Annotated walk-through: a nanobody against an RNA polymerase alpha subunit C-terminal domain

The target is the RNA polymerase alpha subunit C-terminal domain-containing protein from Candidatus Rokubacteria bacterium, possibly one domain of it: MTTGAPEEDEEAEVASSEAYLREALGKTLEELALPARAINALKGADMHVVADLVQKSETDLVDVKNLGEKSIDEIKAALATLGLSLGMRIDPNVLGALGRGIAGELR
The binder is a nanobody of 117 residues, and its starting sequence is: EVQLVESGGGLVQPGGSLRLSCAASGGRIRAFPVGWFRQAPGKEREFVAAINVYVDNIAYADSVKGRFTISADNSKNTAYLQMNSLKPEDTAVYYCAKIGPSGDGDWGQGTLVTVSS

Here is the predicted structure of the unmutated complex.
Amino acid sequence: MTTGAPEEDEEAEVASSEAYLREALGKTLEELALPARAINALKGADMHVVADLVQKSETDLVDVKNLGEKSIDEIKAALATLGLSLGMRIDPNVLGALGRGIAGELR
Amino acid sequence: EVQLVESGGGLVQPGGSLRLSCAASGGRIRAFPVGWFRQAPGKEREFVAAINVYVDNIAYADSVKGRFTISADNSKNTAYLQMNSLKPEDTAVYYCAKIGPSGDGDWGQGTLVTVSS
Repeated sequence: MTTGAPEEDEEAEVASSEAYLREALGKTLEELALPARAINALKGADMHVVADLVQKSETDLVDVKNLGEKSIDEIKAALATLGLSLGMRIDPNVLGALGRGIAGELR
Repeated sequence: EVQLVESGGGLVQPGGSLRLSCAASGGRIRAFPVGWFRQAPGKEREFVAAINVYVDNIAYADSVKGRFTISADNSKNTAYLQMNSLKPEDTAVYYCAKIGPSGDGDWGQGTLVTVSS
């Protein structure tokens, strides 16, 4: 065992974490463990991938048509199992790599 | 290859506390989300808590909010689950896992927590 706190390659850790985020945030909503009714409600609000969802606050979701309190709890639980949550601030570099902008433009 | 080893389980009375540890080797806990899951006898494995150190994101199952706290010590490459106000319903084998981007995880062997009078 090397001594004490070993030197870490922080660039590699950042790259690994960013790669994780790109892959997780790029998943479709169907890839979450959510009921079809919740997925359909989110799609009706123009959300299609996880990146769209995590950028919304819980308050934002209360206003989504056909999305009840139980579905919001299910959404929070599904995101939590991916190490994600609602209301995340996503690095613009990660969003750019996914082809997702705040304006919803395809890339 | 990342390996995760859980420890800290035991027998505790209702209302008691335990602190679980998840020591990582072969990889850094800053590089991936770490989660705690539990499985009670005859039940499906359920999510308990997760931490993503890189983005400072922490999530809890509703059933443990306010009672359990997940944390990490990067210098020790270890994640922790502080469990307070334990109830008999918390009895389970607790697993620490590296959380994959598809929701899959690499599970440890687990540590048994029994909450009983």

Structures and binding effects alike are computed here; none has been measured. Residues are numbered sequentially along each chain as shown, not by an antibody scheme.

The site on the target combines helices with a nearby loop. One helical stretch carries acidic Glu10, Glu13, Glu18 and Glu23, with Val14, Tyr20, Leu21 and Ala24 offering nonpolar surface among them. Ala80, Thr81 and Leu82 lie on another helix, leading into the loop of Gly83, Leu84, Ser85 and Met88. In the starting model, the binder's CDR1 faces Glu13, Ser17 and Tyr20, its CDR2 spans Val14 to Glu18 and the loop, and its CDR3 meets Tyr20, Ala24, Lys27 and Leu82. Each round changes the current lead, the best design so far.

1. Checked Ala59Ile and Gly103Leu in silico; together they look like a binder downgrade. The current lead stays as it is. In it, the binder's Ala59, in CDR2, packs on the target's Ala80, while Gly103, in CDR3, only skims Leu82. The model settles on no clear placement for either new side chain. Isoleucine is much larger than alanine, so crowding near Ala80 is a plausible cause, though the two mutations are not separated.

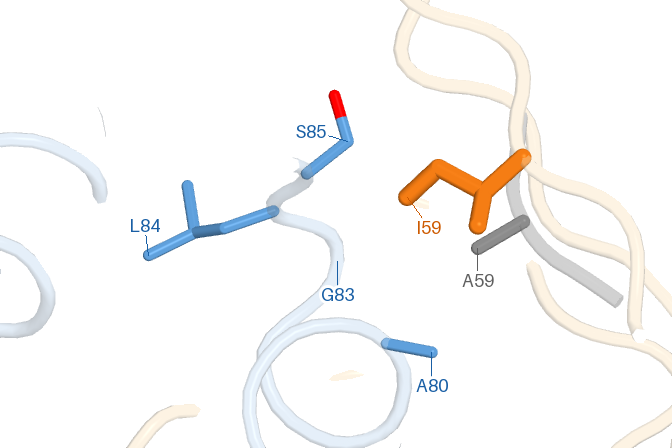
Ala59Ile, with the old side chain in gray, the new one in orange, and target residues Ala80, Gly83, Leu84 and Ser85 in blue. Only one of the repeated predictions is pictured each time, with dashes for its possible hydrogen bonds; the discussion ignores those that don't recur across predictions.

2. Annotation for Tyr54Phe, Ile99Lys and Gly100Ala: probably a worse binder. The lead is kept. Its Tyr54, in CDR2, packs on the target's Val14, Ser17 and Glu18 and hydrogen-bonds to Glu18; its Ile99, in CDR3, rests on Leu82. The variant's contacts cannot be read with confidence. Phenylalanine keeps the ring but cannot make a side-chain hydrogen bond, which may be part of the cost. Lysine also brings a charge to a nonpolar contact.

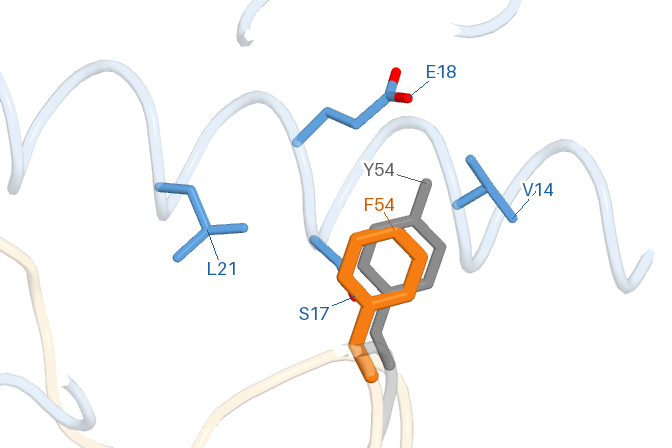
Tyr54Phe beside target residues Val14, Ser17, Glu18 and Leu21.

3. Predicted affinity for the variant with Arg30Tyr, Gly100Ser and Gly105Asn goes up, by a large margin. It becomes the current lead. Arg30, in CDR1, made a salt bridge with the target's Glu13. Tyr30 replaces it with a hydrogen bond and packing on the same residue, and its backbone still hydrogen-bonds to Ser17. In CDR3, Ser100 stays at the edge of Tyr20 and Leu82, and Asn105 has no steady contact. The link to Lys27 passes from Ser102 to the backbone of Pro101. Tyrosine's added packing may help, but these contacts do not explain so large a gain or divide it among the three mutations.

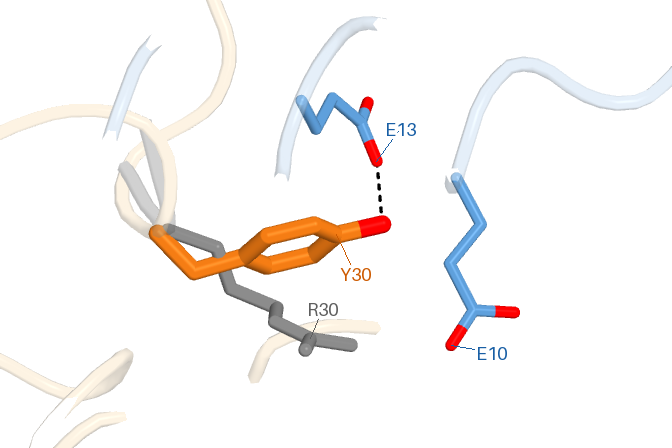
Arg30Tyr beside target residues Glu10 and Glu13.

4. Tyr30Asn, Ala31Val and Pro101Arg are expected to weaken binding severely as a set. The lead does not change. Its Pro101 packs on the target's Tyr20, Glu23 and Ala24, and its Tyr30 packs on Glu13. None of the three replacements has a dependable modelled position. Arginine puts a long, charged side chain where compact, nonpolar proline sat, a likely poor match for Tyr20 and Ala24.

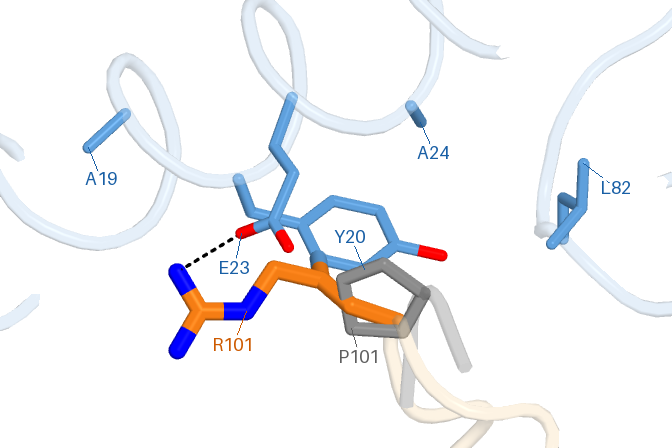
Pro101Arg beside target residues Ala19, Tyr20, Glu23, Ala24 and Leu82.

5. For the binder carrying Pro33Val and Tyr54Gln, the predicted association with the target is strongly disfavored relative to the current lead, which stays in place. Pro33, in CDR1, packs on the target's Tyr20. Tyr54 now reaches Leu21 as well as Val14, Ser17 and Glu18, and keeps its hydrogen bond to Glu18. The replacements' own contacts are uncertain. Glutamine is polar but has no aromatic ring, so lost packing may contribute.

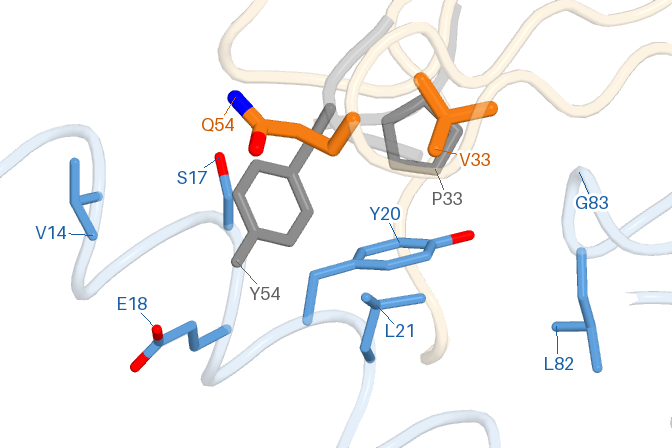
Tyr54Gln and Pro33Val, with target residues Val14, Ser17, Glu18, Tyr20, Leu21, Leu82 and Gly83.

6. Checked Pro33Phe, Ile99Val and Ser100Glu in silico; the combination looks like a large binder downgrade. The lead carries on. There, Pro33 packs on the target's Tyr20, Ile99 packs on Tyr20 and Leu82, and Ser100 sits at the margin of the same pair. No reliable arrangement emerges for the new side chains. One possible factor is the negative charge that glutamate brings beside this largely nonpolar surface.

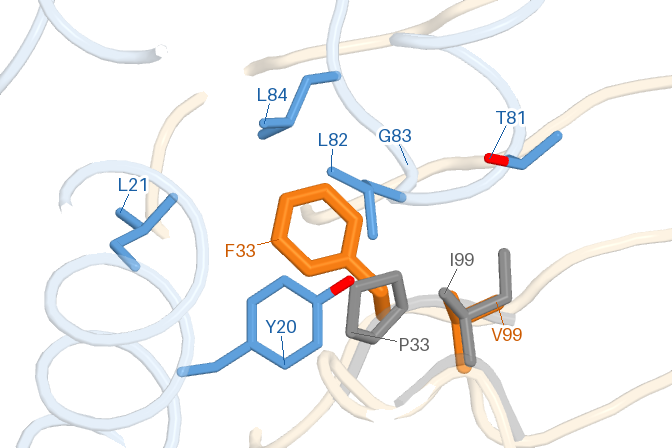
Pro33Phe and Ile99Val, with target residues Tyr20, Leu21, Thr81, Leu82, Gly83 and Leu84.

7. Annotation for Arg28Ile and Tyr54Trp: probably a much worse binder. The lead holds. Here the modelled contacts are readable. Ile28, in CDR1, still packs on the target's Glu13 but loses arginine's salt bridge. Trp54 keeps its packing on Val14, Ser17 and Glu18 but loses Leu21 and the hydrogen bond to Glu18. The Tyr30 backbone also lets go of Ser17. The loss of a charge pair with Glu13 is a reasonable partial explanation.

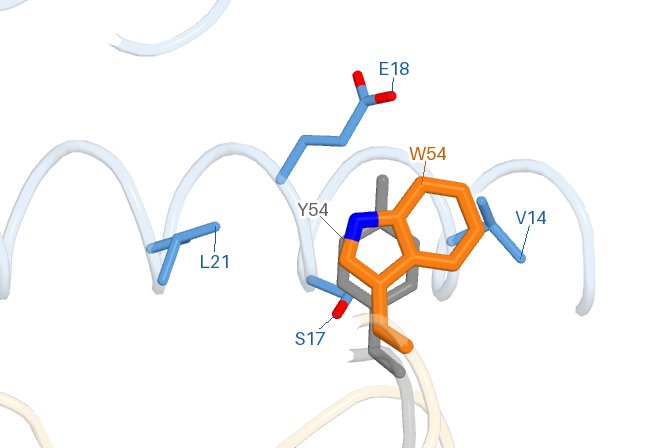
Tyr54Trp beside target residues Val14, Ser17, Glu18 and Leu21.

8. Predicted affinity for the Ala50Phe and Asn52Leu variant goes down sharply. The lead remains unchanged. Both positions are in CDR2, and both gain packing: Phe50 on the target's Ala80, Gly83 and Leu84, and Leu52 on Leu21. Ile99 also gains Gly83. Elsewhere, though, Phe47 loses Thr81, Ala59 loses Ala80, and Asn57 loses its hydrogen bond to the Gly83 backbone. The bulk of phenylalanine may disturb these neighbors, making the new contacts a poor trade.

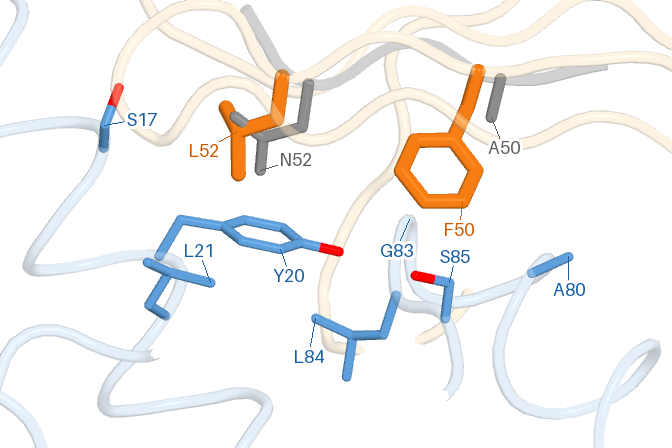
Ala50Phe and Asn52Leu, with target residues Ser17, Tyr20, Leu21, Ala80, Gly83, Leu84 and Ser85.

9. Pro33Tyr and Asn57Leu are expected to weaken binding substantially when combined. The current lead is retained. Its Asn57, in CDR2, hydrogen-bonds to the target's Gly83 backbone and to Ser85, and packs on Met88; its Pro33 packs on Tyr20. The variant's own contacts are unresolved. Leucine's side chain cannot form hydrogen bonds, so losing those two links is a likely cost, although Pro33Tyr may matter too.

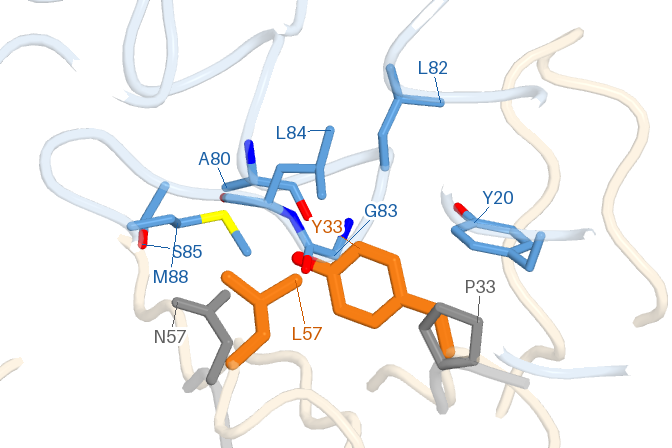
Asn57Leu and Pro33Tyr laid onto the earlier design's pose, with target residues Tyr20, Ala80, Leu82, Gly83, Leu84, Ser85 and Met88.

10. For the binder carrying Tyr54His and Ile58Thr, the predicted association with the target is favored over the current lead, so this variant takes its place. His54 packs on the target's Val14 and Ser17 and hydrogen-bonds to Ser17, giving up tyrosine's contacts with Glu18 and Leu21. Thr58, also in CDR2, comes within slight reach of Ser85, where Ile58 had no steady contact. The Tyr30 backbone loses its hydrogen bond to Ser17. Histidine does keep both an aromatic ring and a polar group, but the contacts alone do not explain the gain.

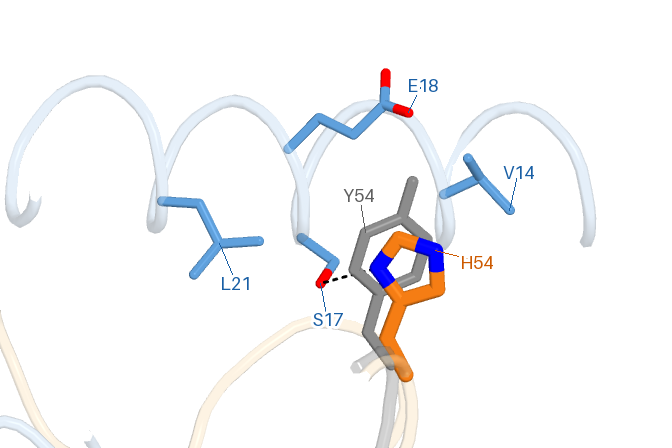
Tyr54His beside target residues Val14, Ser17, Glu18 and Leu21.

11. Checked Pro33Gly and Ile99Thr in silico; the pair looks like a large binder downgrade. The lead stands. In it, Pro33 packs on the target's Tyr20, and Ile99 on Tyr20 and Leu82. The model is unsure where the altered residues belong. Glycine has no side chain to pack with, and threonine is more polar than isoleucine, so weaker nonpolar contact is a sensible inference.

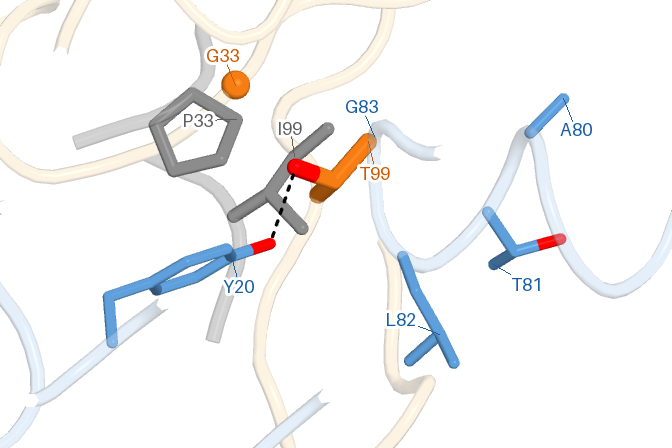
Ile99Thr and Pro33Gly, with target residues Tyr20, Ala80, Thr81, Leu82 and Gly83.

12. Annotation for Asn57Ser and Pro101Gly: probably a much worse binder. The lead is not replaced. Its Asn57 bonds to the target's Gly83 backbone and Ser85 while packing on Met88. Its Pro101 packs on Tyr20, Glu23 and Ala24, with a backbone hydrogen bond to Lys27. The new contacts are not well defined. Serine is polar but shorter than asparagine, and glycine removes proline's packing surface; either could contribute.

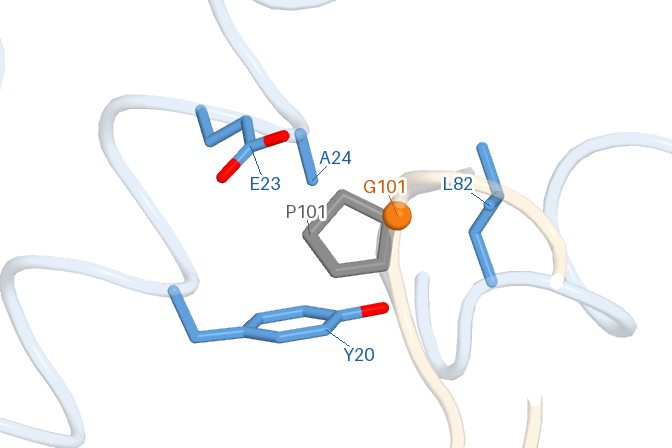
Pro101Gly laid onto the earlier design's pose, with target residues Tyr20, Glu23, Ala24 and Leu82.

13. Predicted affinity for the Ala31Leu and Ile99Leu variant goes down by a large margin. The lead keeps its place. Leu31, in CDR1, still packs on the target's Glu13 but loses alanine's backbone-to-backbone hydrogen bond with Ser17. Leu99 holds Leu82 but not Tyr20, and Arg28 no longer packs on Glu13. Leucine's extra size at position 31 may disturb this close contact, though Ile99Leu could also play a part.

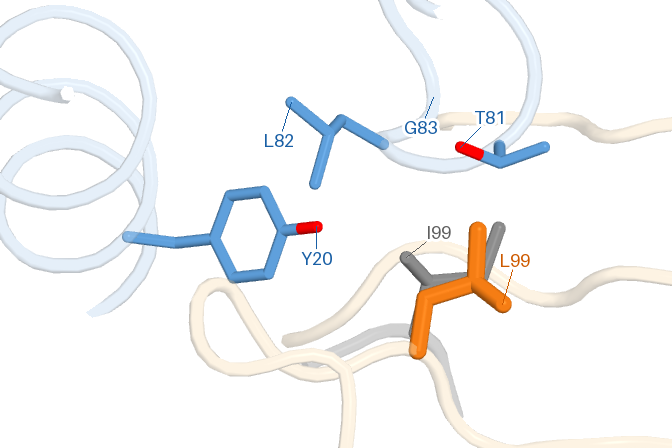
Ile99Leu beside target residues Tyr20, Thr81, Leu82 and Gly83.

14. Asn52Ile and Ile99Leu are expected to improve binding as a pair, and the variant becomes the current lead. Asn52 only grazed the target's Ser17, Leu21 and Gly83; Ile52 packs on Gly83. Leu99 this time keeps both Tyr20 and Leu82, and Tyr30 gains packing on Val14. Swapping a polar side chain for a nonpolar one at position 52 may strengthen contact there, but the share owed to each mutation is unknown.

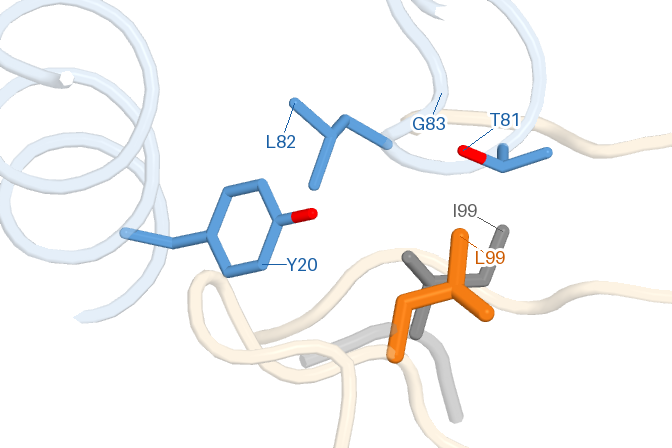
Ile99Leu in the binder that also carries Asn52Ile, with target residues Tyr20, Thr81, Leu82 and Gly83.

15. For the binder carrying Ile52Val and Leu99Asp, the predicted association with the target is heavily disfavored relative to the current lead, which is kept. Its Ile52 packs on the target's Gly83, and its Leu99 on Tyr20 and Leu82. Neither replacement has a trustworthy modelled position. Aspartate places a negative charge where a nonpolar side chain met Tyr20 and Leu82, a probable reason for the drop.

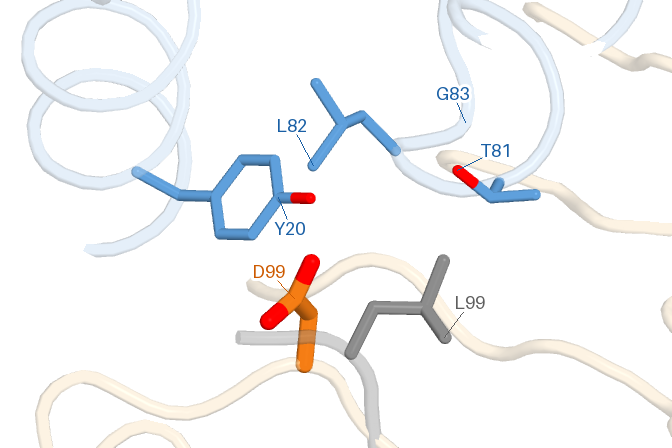
Leu99Asp laid onto the earlier design's pose, with target residues Tyr20, Thr81, Leu82 and Gly83.

16. Checked Ala31Glu, Ile52Leu and Val55Ile in silico; the trio looks like a binder downgrade. The lead persists. Glu31 packs on the target's Glu13 and Ser16 but loses the backbone hydrogen bond with Ser17. In CDR2, Leu52 shifts from Gly83 to Leu21, which Ile55 also packs on. Pro33 gains Gly83, while Tyr30 loses Val14 and Leu99 loses Tyr20. Setting one glutamate against another is probably unfavorable, since like charges repel.

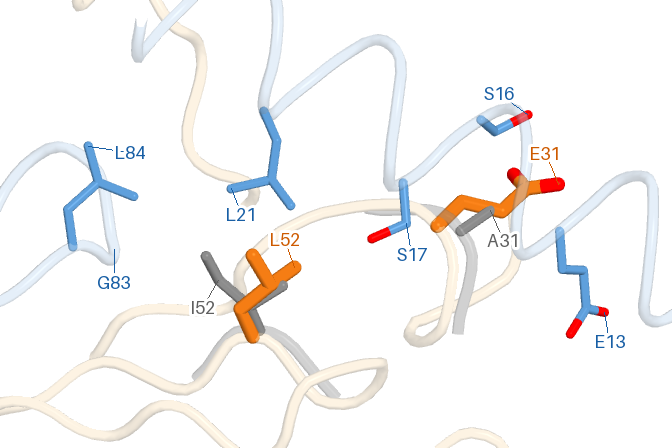
Ala31Glu and Ile52Leu, with target residues Glu13, Ser16, Ser17, Leu21, Gly83 and Leu84.

17. Annotation for Tyr30Gly and Val55Ala: probably a neutral change. The lead is left as it is. Tyr30 packs on the target's Glu10, Glu13 and Val14, whereas Gly30 only brushes Glu13 and Ser17. Ala55, like Val55, touches Leu21 lightly. His54 trades its hydrogen bond to Ser17 and packing on Glu18 for a hydrogen bond and packing on Glu13. Thr58 gains a backbone hydrogen bond to Ser85, while Leu99 loses Tyr20. The new contacts may offset the lost ones.

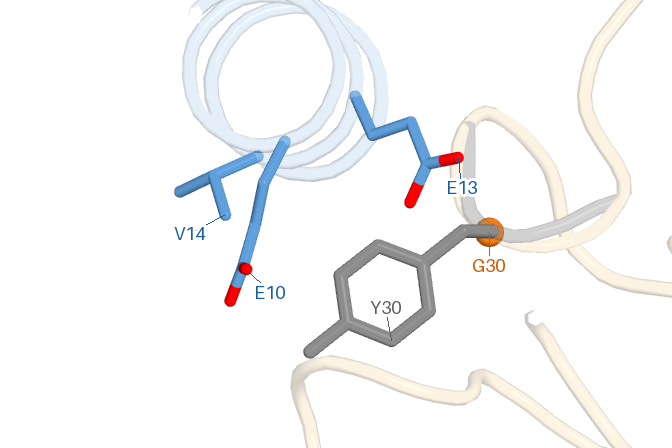
Tyr30Gly beside target residues Glu10, Glu13 and Val14.

18. Predicted affinity for the Leu99Glu and Ser100Ile variant goes down markedly. The lead survives intact. Its Leu99 packs on the target's Tyr20 and Leu82, with Ser100 at their edge. The variant's contacts are too uncertain to interpret. Glutamate, like aspartate in round 15, brings a negative charge to this nonpolar contact, which may account for some of the loss.

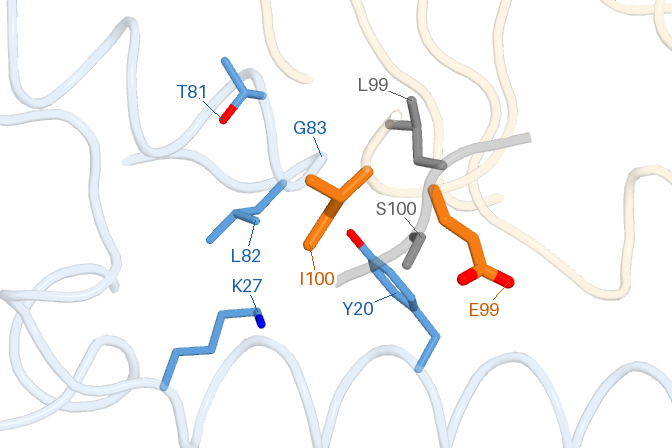
Leu99Glu and Ser100Ile, with target residues Tyr20, Lys27, Thr81, Leu82 and Gly83.

The best design overall is the lead from round 14, predicted to bind far better than the starting nanobody. It carries Arg30Tyr, Asn52Ile, Tyr54His, Ile58Thr, Ile99Leu, Gly100Ser and Gly105Asn: EVQLVESGGGLVQPGGSLRLSCAASGGRIYAFPVGWFRQAPGKEREFVAAIIVHVDNTAYADSVKGRFTISADNSKNTAYLQMNSLKPEDTAVYYCAKLSPSGDNDWGQGTLVTVSS

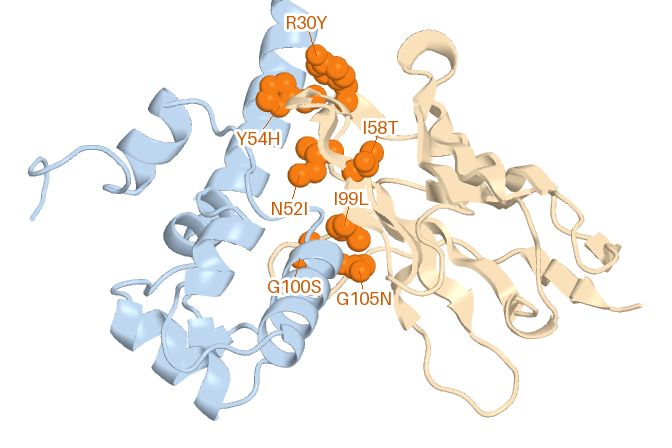
The whole final complex, with the target in pale blue, the binder in pale orange, and the side chains that differ from the start as orange spheres.

What does this target want from a binder? Most changes came in groups, so these lessons describe what the predictions favor, not proven single-residue effects.

In CDR3, they favor a nonpolar side chain at position 99, against the target's Tyr20 and Leu82. Leucine works alongside Ile52, though not alongside Leu31, and every variant with a charged residue or threonine there does worse. Proline at 101 suits Tyr20, Glu23 and Ala24; variants with arginine or glycine fall well behind.

In CDR1, proline at 33 is the safest choice against Tyr20, since variants with valine, phenylalanine, tyrosine or glycine all score far lower in prediction. Small Ala31 is best kept beside Glu13 and Ser17. Arg28 offers a positive charge to Glu13, and its one replacement, by isoleucine, coincides with a large loss. Position 30 is less certain: tyrosine arrives with a large gain, yet glycine, paired with Val55Ala, is roughly neutral.

In CDR2, the predictions favor a side chain at 54 that is both aromatic and polar near Val14 and Ser17. Histidine is the preferred version, while tryptophan shows that a larger ring is not enough. Asparagine at 57 fits the Gly83 backbone, Ser85 and Met88. Isoleucine at 52 suits Gly83, and small Ala50 and Ala59 look better left alone near Ala80.

Above all, avoid negative charge facing Glu13 or the Tyr20 and Leu82 surface, and avoid added bulk where the fit is close. Two like-charge pairings remain untested: the binder's Asp62 near the target's Asp73, and its Lys65 near Lys76.